Designing a minibinder against ribose-5-phosphate isomerase

The target is a bacterial ribose-5-phosphate isomerase, an enzyme that interconverts ribose 5-phosphate and ribulose 5-phosphate. The site is a largely helical surface where aromatic and aliphatic side chains lie among polar and charged ones.

Target sequence: MLFLAADHRGFTLKEKIKTYLFLKKVVYEDLGAVELKPGDDYPDYARLLAEKVLGYKDNVGIALCGSGAGMNIVLNKFDGIRAGVGENPDMITAQRRDDNINVLVIPTDFVNDTDAYLMVDRFLHETFKSDPKYQRRLNKIKVIEQGN

Starting binder, 75 residues: MSSDDDEELLEFHDEVQEEIEERFKKKGGKMNDEELEDEVLEVAKKHAKRRGLKLDLIIANMVDIIKLEIREKFR

Predicted structure:
């Protein structure tokens, strides 16, 4: 299941991405904001997104905010979340293939609409490589999480 | 928006994209961005008028999406 979340700075691009996903016939759930809320707090959306993504093994999320840093920080505090900030489609390909990110963070201040659509496509269609070294690295991340 | 409105928007988008694909192919894939945008706008306006759809921000976003889809399909 795909989940979307954005604060006020990511709201407009999130709505454009929803139109894109609709035209591509991709099923998603929008976790908000559902309307522009000046001054809303990105940690509330990041927490809700993380909880939904962790609710089932195959769930993924897309988070949108201004710089990407805040959403990414909060998301990665949840065990089992692997959030990555992407600025172009090739970055997303690498993060999916090598690091199995389950949340894409789009920094709307630095990404135009067309690149955002391509990044979404790469995030949804690229798959994690089965090479044992990549899984070994993910297991080490899990060990770090367990020591928190 | 109702599910009937959603279905009409999907049909509209598919019709515009199919016609643009045909035009792009006939020109050997040799439209620059400005030419492609003009073609998409022309075709979108034609089909929107035929369907009685109002041109607004939603249609403008669809123009950008169709341009992207053409570039990806014929790159």

All structures and binding effects described here are predicted by computation rather than measured.

At the start, the binder's first helix places Asp6, Leu9, Leu10 and His13 around target Phe22 and Leu23. On its third helix, Ile65 meets target Tyr20, Leu23 and Tyr117, while Leu68 meets target Tyr117 and Leu118. Each variant is made from, and compared with, the best design so far, called the baseline.

The first variant combines Ile65Tyr and Leu68Trp, and it is disfavored by the calculation. Two aliphatic side chains at the interface become large aromatics, and the binder can no longer be placed reliably. Crowding is a plausible cause, but there are no dependable new contacts to show it.

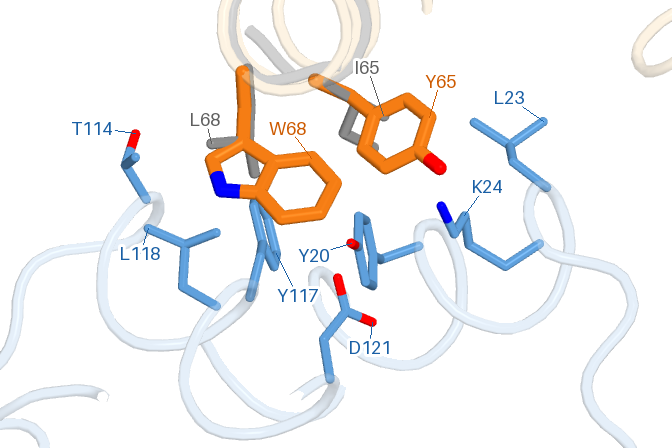
Ile65Tyr and Leu68Trp are laid onto the baseline pose near target Tyr20, Leu23, Tyr117 and Leu118, with old side chains gray, new ones orange and target residues blue. Here and below, any dashes link polar atoms that lie close in one sampled model; the text goes by what most predictions agree on, which may be fewer bonds.

Ile65Phe with Leu68Gln is also disfavored. This pair puts a ring at one hydrophobic contact and a polar amide at the other, and again the binding geometry is uncertain. Either substitution could be responsible.

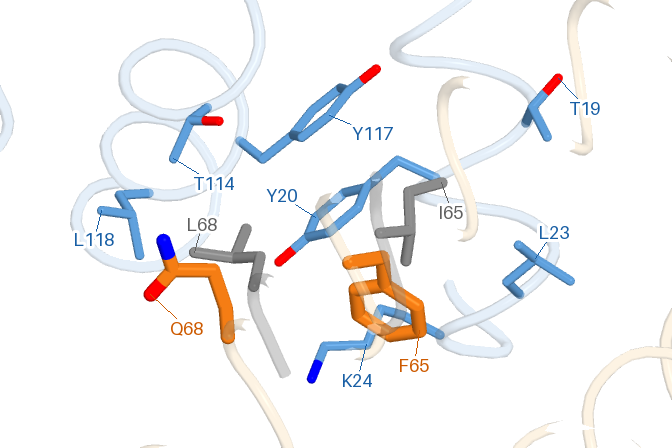
Ile65Phe and Leu68Gln are shown with target Tyr20, Leu23, Tyr117 and Leu118.

Ile58Phe, on the third helix, is strongly favored by the calculation and becomes the baseline. The isoleucine has no consistent contact with the target, whereas the phenylalanine lies against target Thr19, Phe22 and Leu23. The longer, flat side chain probably covers nonpolar surface that isoleucine cannot reach. Binder Ile65 also gains contact with target Thr19, and binder Arg75 no longer sits near the like charge of target Arg122.

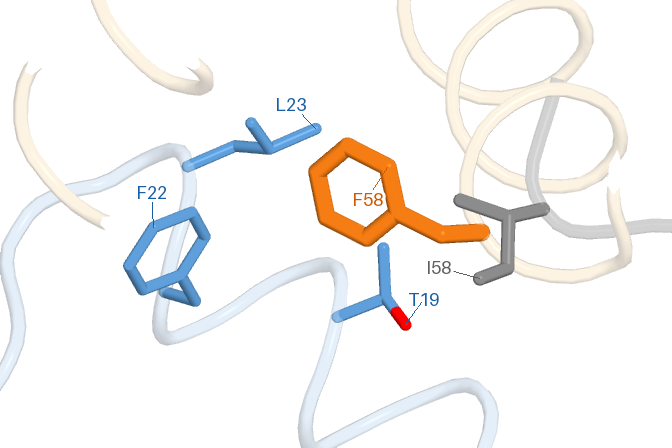
Ile58Phe is shown beside target Thr19, Phe22 and Leu23.

Leu10Tyr together with Val43Ala is favored, and both are carried forward. On the first helix, Tyr10 keeps the leucine's contacts with target Phe22, Leu23 and Lys25 and adds a hydrogen bond to the Phe22 backbone. Elsewhere, binder Asn61 picks up target Lys16. Position 43, on the second helix, has no lasting target contact before or after, so the tyrosine is the likelier contributor, although this variant does not separate the two.

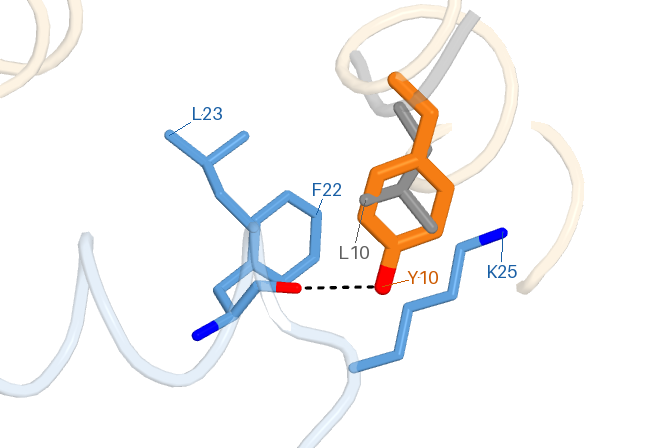
Leu10Tyr appears with target Phe22, Leu23 and Lys25.

With Leu9His and Leu68His, the design is disfavored. His9 still rests on target Phe22, but His68 exchanges the leucine's packing against target Tyr117 and Leu118 for a hydrogen bond to target Thr114. Binder Phe58 loses target Leu23, while binder Met62 gains target Thr19 and Leu23. The polar bond may be poor compensation for the lost hydrophobic contact.

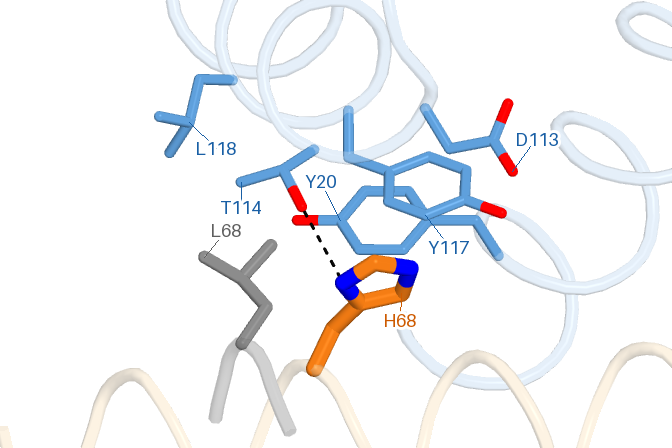
Leu68His is drawn among target Thr114, Tyr117 and Leu118.

Leu68His alone is likewise disfavored by the calculation, so it carries a cost on this baseline without any change at position 9. The histidine hydrogen-bonds to target Thr114 and touches both it and Tyr117, but leaves Leu118. Binder Met62 again takes over target Leu23 from Phe58, and binder Asn61 gains a bond to the backbone of target Glu15. Added hydrogen bonds evidently need not improve a design.

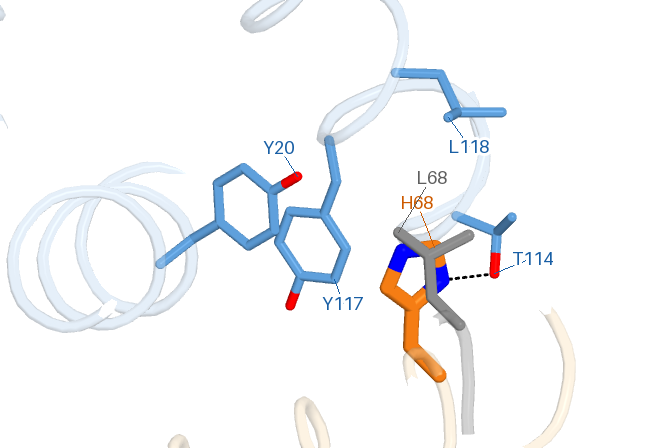
Leu68His is shown near target Tyr20, Thr114, Tyr117 and Leu118.

Pairing Phe58Val with Ile65Thr gives a strongly disfavored variant with no reliable pose. Valine removes the ring that covers target Thr19, Phe22 and Leu23, and threonine brings a hydroxyl to the largely nonpolar patch around target Tyr20 and Tyr117. Shrinking both side chains probably removes too much of the central packing.

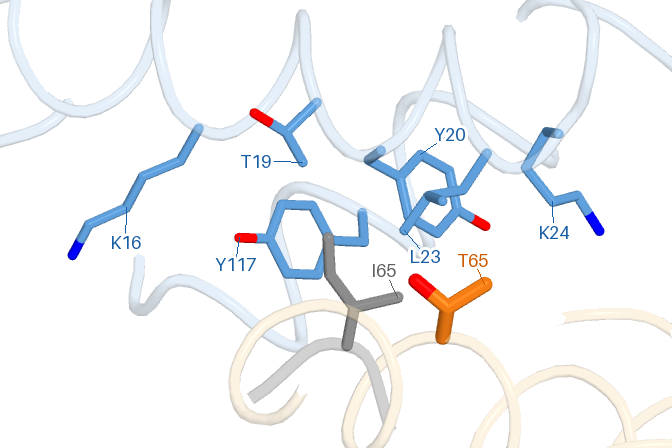
Ile65Thr appears with target Thr19, Tyr20, Leu23 and Tyr117.

Lys25Arg plus Leu68His is disfavored. Binder position 25, on the first helix, does not engage the target with either side chain. His68 once more bonds to target Thr114 at the expense of Tyr117 and Leu118. Among other shifts, binder Phe58 loses target Leu23, and binder Asn61 trades its hydrogen bond with target Thr19 for one to the Glu15 backbone. The histidine could account for the result by itself.

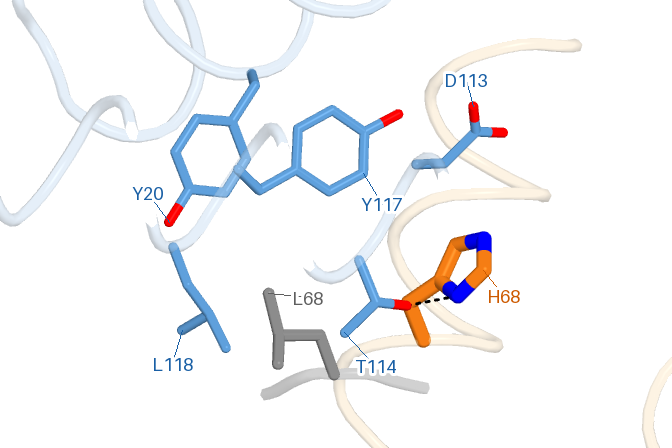
Leu68His is drawn beside target Asp113, Thr114, Tyr117 and Leu118.

Next comes Asp64Ile on the third helix, which the calculation disfavors. The aspartate lies near another negative charge, target Asp113, and isoleucine replaces that pairing with packing against target Thr114 and Tyr117. This looks like a chemical improvement, so the contacts do not explain the outcome.

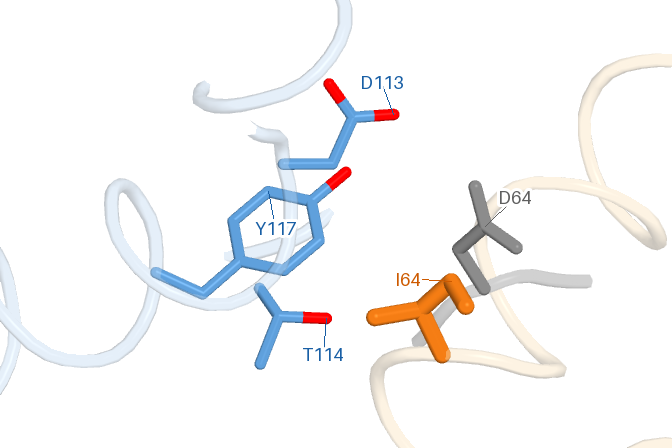
Asp64Ile is shown with target Asp113, Thr114 and Tyr117.

The combination of Leu9Asn and Ile65Val is strongly disfavored. Asn9 still touches target Phe22, though an amide is a less natural partner for that ring. Val65, one carbon smaller than isoleucine, holds target Tyr20 and Leu23 but loses Thr19 and Tyr117. Both substitutions may thin the hydrophobic interface, despite a new contact between binder Met62 and target Leu23.

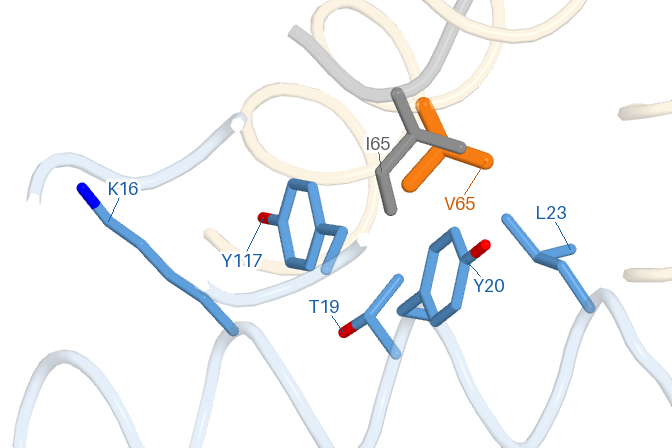
Ile65Val is drawn among target Thr19, Tyr20, Leu23 and Tyr117.

Asn61Phe with Ile65Val is heavily disfavored too, and its placement on the target is uncertain. In the baseline, Asn61 on the third helix lies against target Lys16 and Thr19 and hydrogen-bonds to the latter. A phenylalanine side chain cannot make that bond and needs more room, but its effect cannot be separated from the valine's.

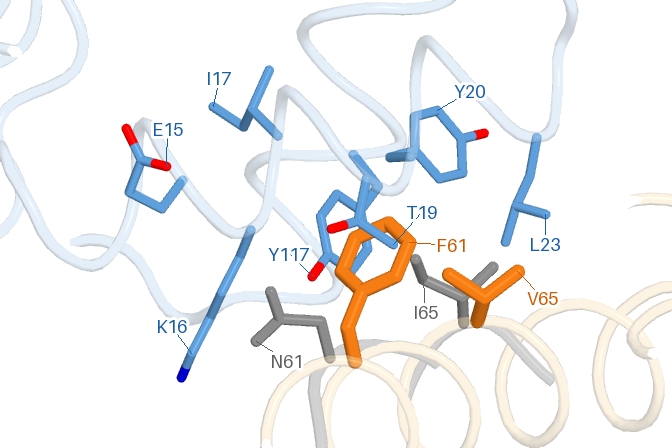
Asn61Phe and Ile65Val are laid onto the baseline pose near target Lys16, Thr19, Tyr20 and Tyr117.

Asp6Leu, early in the first helix, is strongly disfavored by the calculation. Both side chains contact target Phe22, and the only contact lost is between binder Phe58 and target Leu23. That hardly explains so large an effect, but it cautions against assuming that an aromatic neighbor calls for a hydrophobic residue.

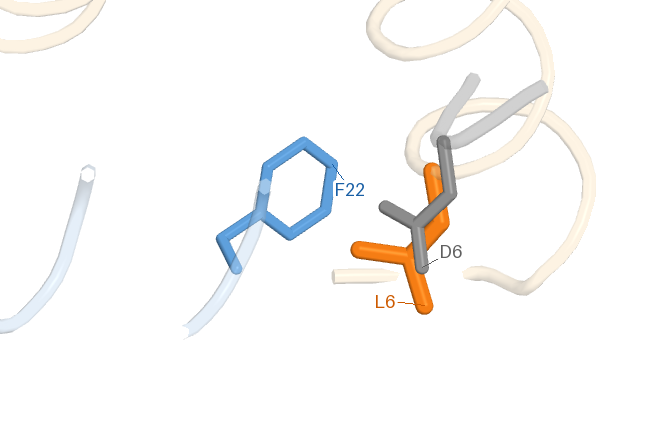
Asp6Leu is shown next to target Phe22.

A variant carrying Tyr10Trp and Ile65Thr is disfavored. Tryptophan preserves the tyrosine's packing and its bond to the backbone of target Phe22. Thr65, like valine, loses target Thr19 and Tyr117, while binder Met62 gains target Leu23 and binder Leu68 gains target Tyr20. The losses point toward position 65, although the tryptophan may share the cost.

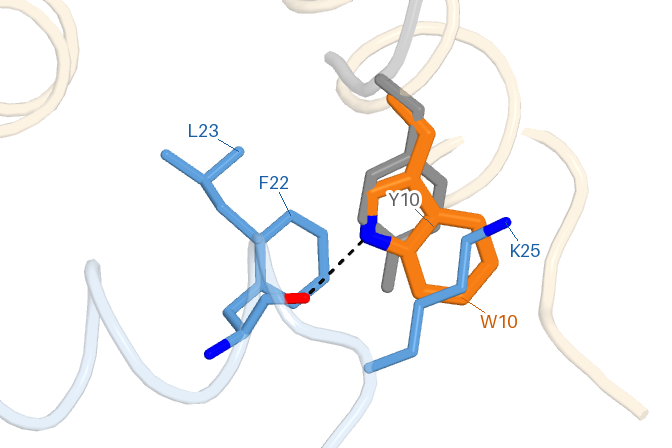
Tyr10Trp appears beside target Phe22, Leu23 and Lys25.

Lys27Arg is neither favored nor disfavored, and the baseline keeps its lysine. This first-helix position has no persistent target contact in either form, and the charge is conserved, which fits the lack of effect.

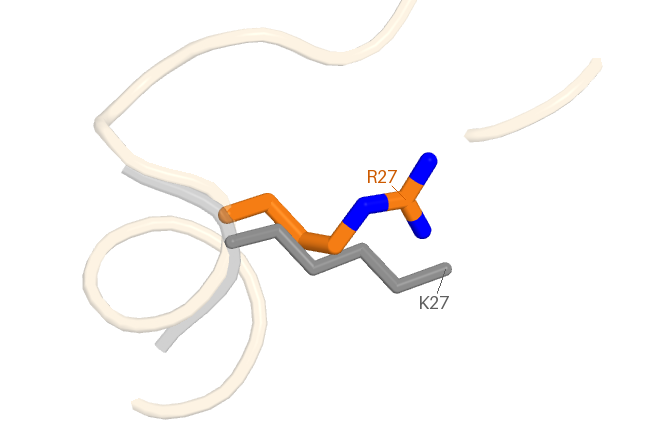
Lys27Arg is shown with no target residue close enough to draw.

For Tyr10Ile, the calculation comes out against the change. Isoleucine touches target Phe22 and Lys25 but gives up Leu23 and the backbone hydrogen bond. Binder Asn61 also loses its contact with target Lys16 and its bond to target Thr19. A short, branched side chain seems unable to do all that tyrosine does here.

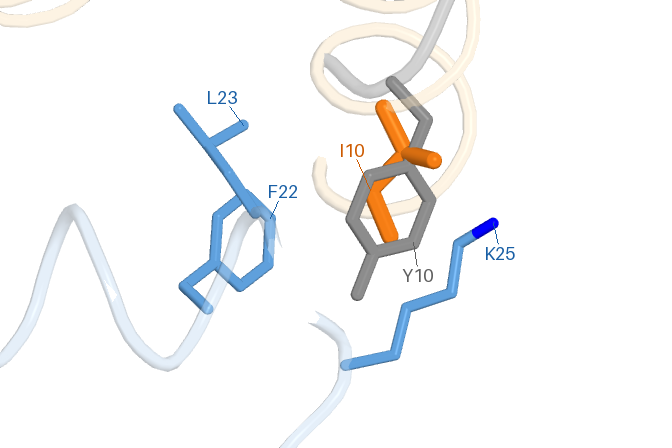
Tyr10Ile is drawn with target Phe22, Leu23 and Lys25.

Tyr10Phe is disfavored as well. This is a clean comparison, because only the hydroxyl is removed. The ring still meets target Phe22, Leu23 and Lys25, but the bond to the Phe22 backbone disappears, which suggests that this bond contributes to predicted binding.

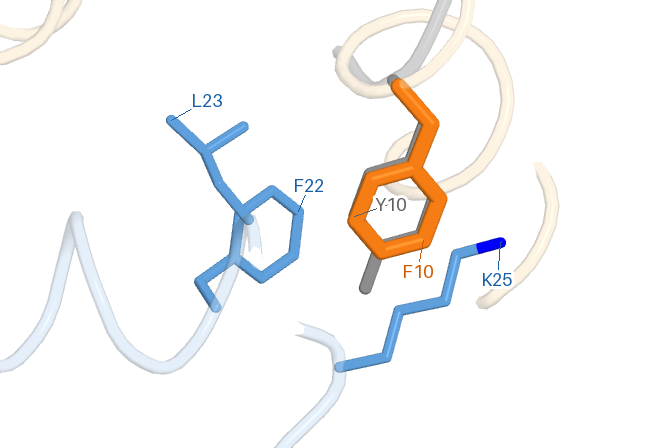
Tyr10Phe is shown near target Phe22, Leu23 and Lys25.

Asp6Arg with Leu57Gln is favored by the calculation, and the pair enters the baseline. Arg6 contacts target Phe22, as the aspartate does, and binder Met1 now joins it there. Position 57, on the third helix, makes no regular target contact as leucine or glutamine. Arginine can lie along an aromatic ring, and glutamine may suit a position outside the interface, but neither can be credited alone.

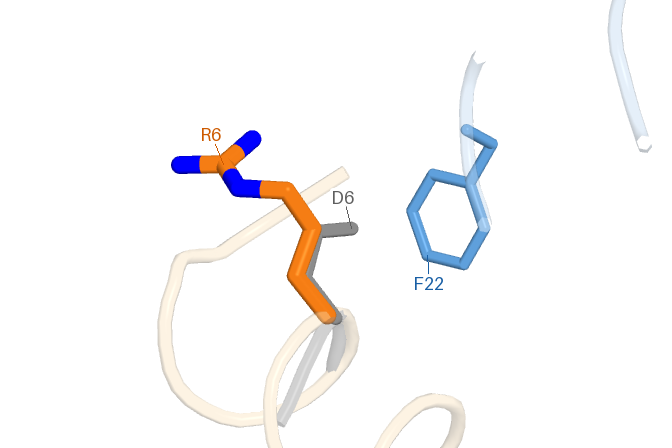
Asp6Arg appears next to target Phe22.

On this new baseline, Leu68His leaves the prediction about unchanged and is not adopted. Here the histidine retains target Tyr117 and Leu118 and adds Thr114, while binder Asp64 gains a hydrogen bond to target Tyr117. Binder Phe58 loses target Leu23, as in the earlier His68 variants, so that loss alone is unlikely to explain their results. Keeping contact with Leu118 may be what makes histidine tolerable.

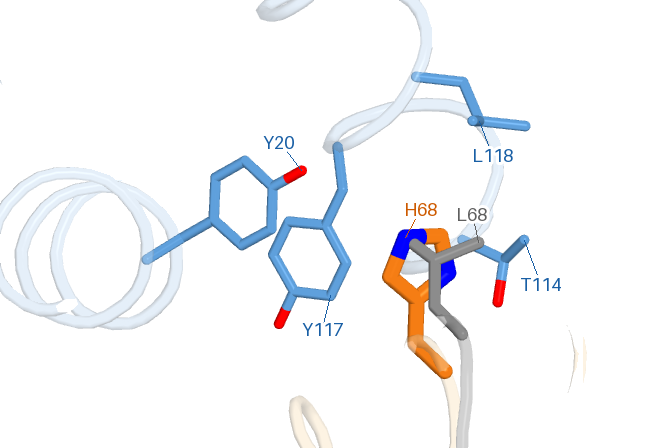
Leu68His is drawn with target Tyr20, Thr114, Tyr117 and Leu118.

The best design overall carries Asp6Arg, Leu10Tyr, Val43Ala, Leu57Gln and Ile58Phe. It is strongly favored over the start, and its interface is predicted with confidence.

Final binder: MSSDDREELYEFHDEVQEEIEERFKKKGGKMNDEELEDEVLEAAKKHAKRRGLKLDQFIANMVDIIKLEIREKFR

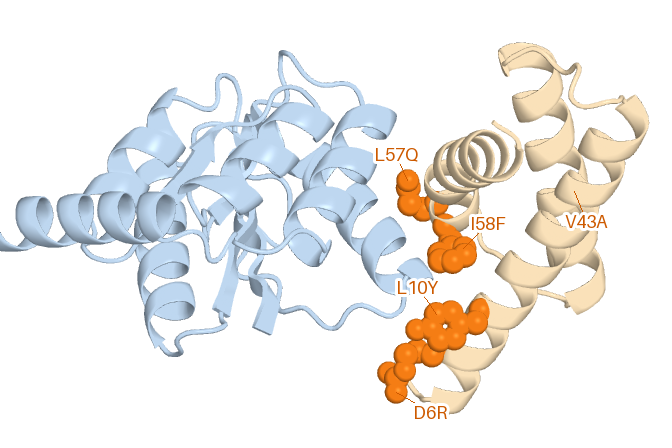
The final complex is shown with the target pale blue, the binder pale orange and the side chains that differ from the start as orange spheres.

Against this target, the predictions favor a binder that covers the surface from target Phe22 and Leu23 across to Tyr117 and Leu118. On the binder's third helix, that means phenylalanine at 58, isoleucine at 65 to span target Thr19 and Tyr117, and a residue at 68 that reaches target Leu118, most dependably leucine. On the first helix, they favor tyrosine at 10 for its packing and its hydrogen bond to the target backbone, with Arg6 and Leu9 alongside it around target Phe22. Polar contacts complete the modelled interface: binder Asn61 bonds to target Thr19, and binder Glu69 forms a salt bridge with target Lys24.

The predictions argue against leucine at binder position 6, isoleucine at 64, removing the hydrogen bond at 10, and trading the packing at 68 for a polar bond. Every variant that alters Ile65 is disfavored, though always alongside a second substitution, so the cautious choice is to keep isoleucine there.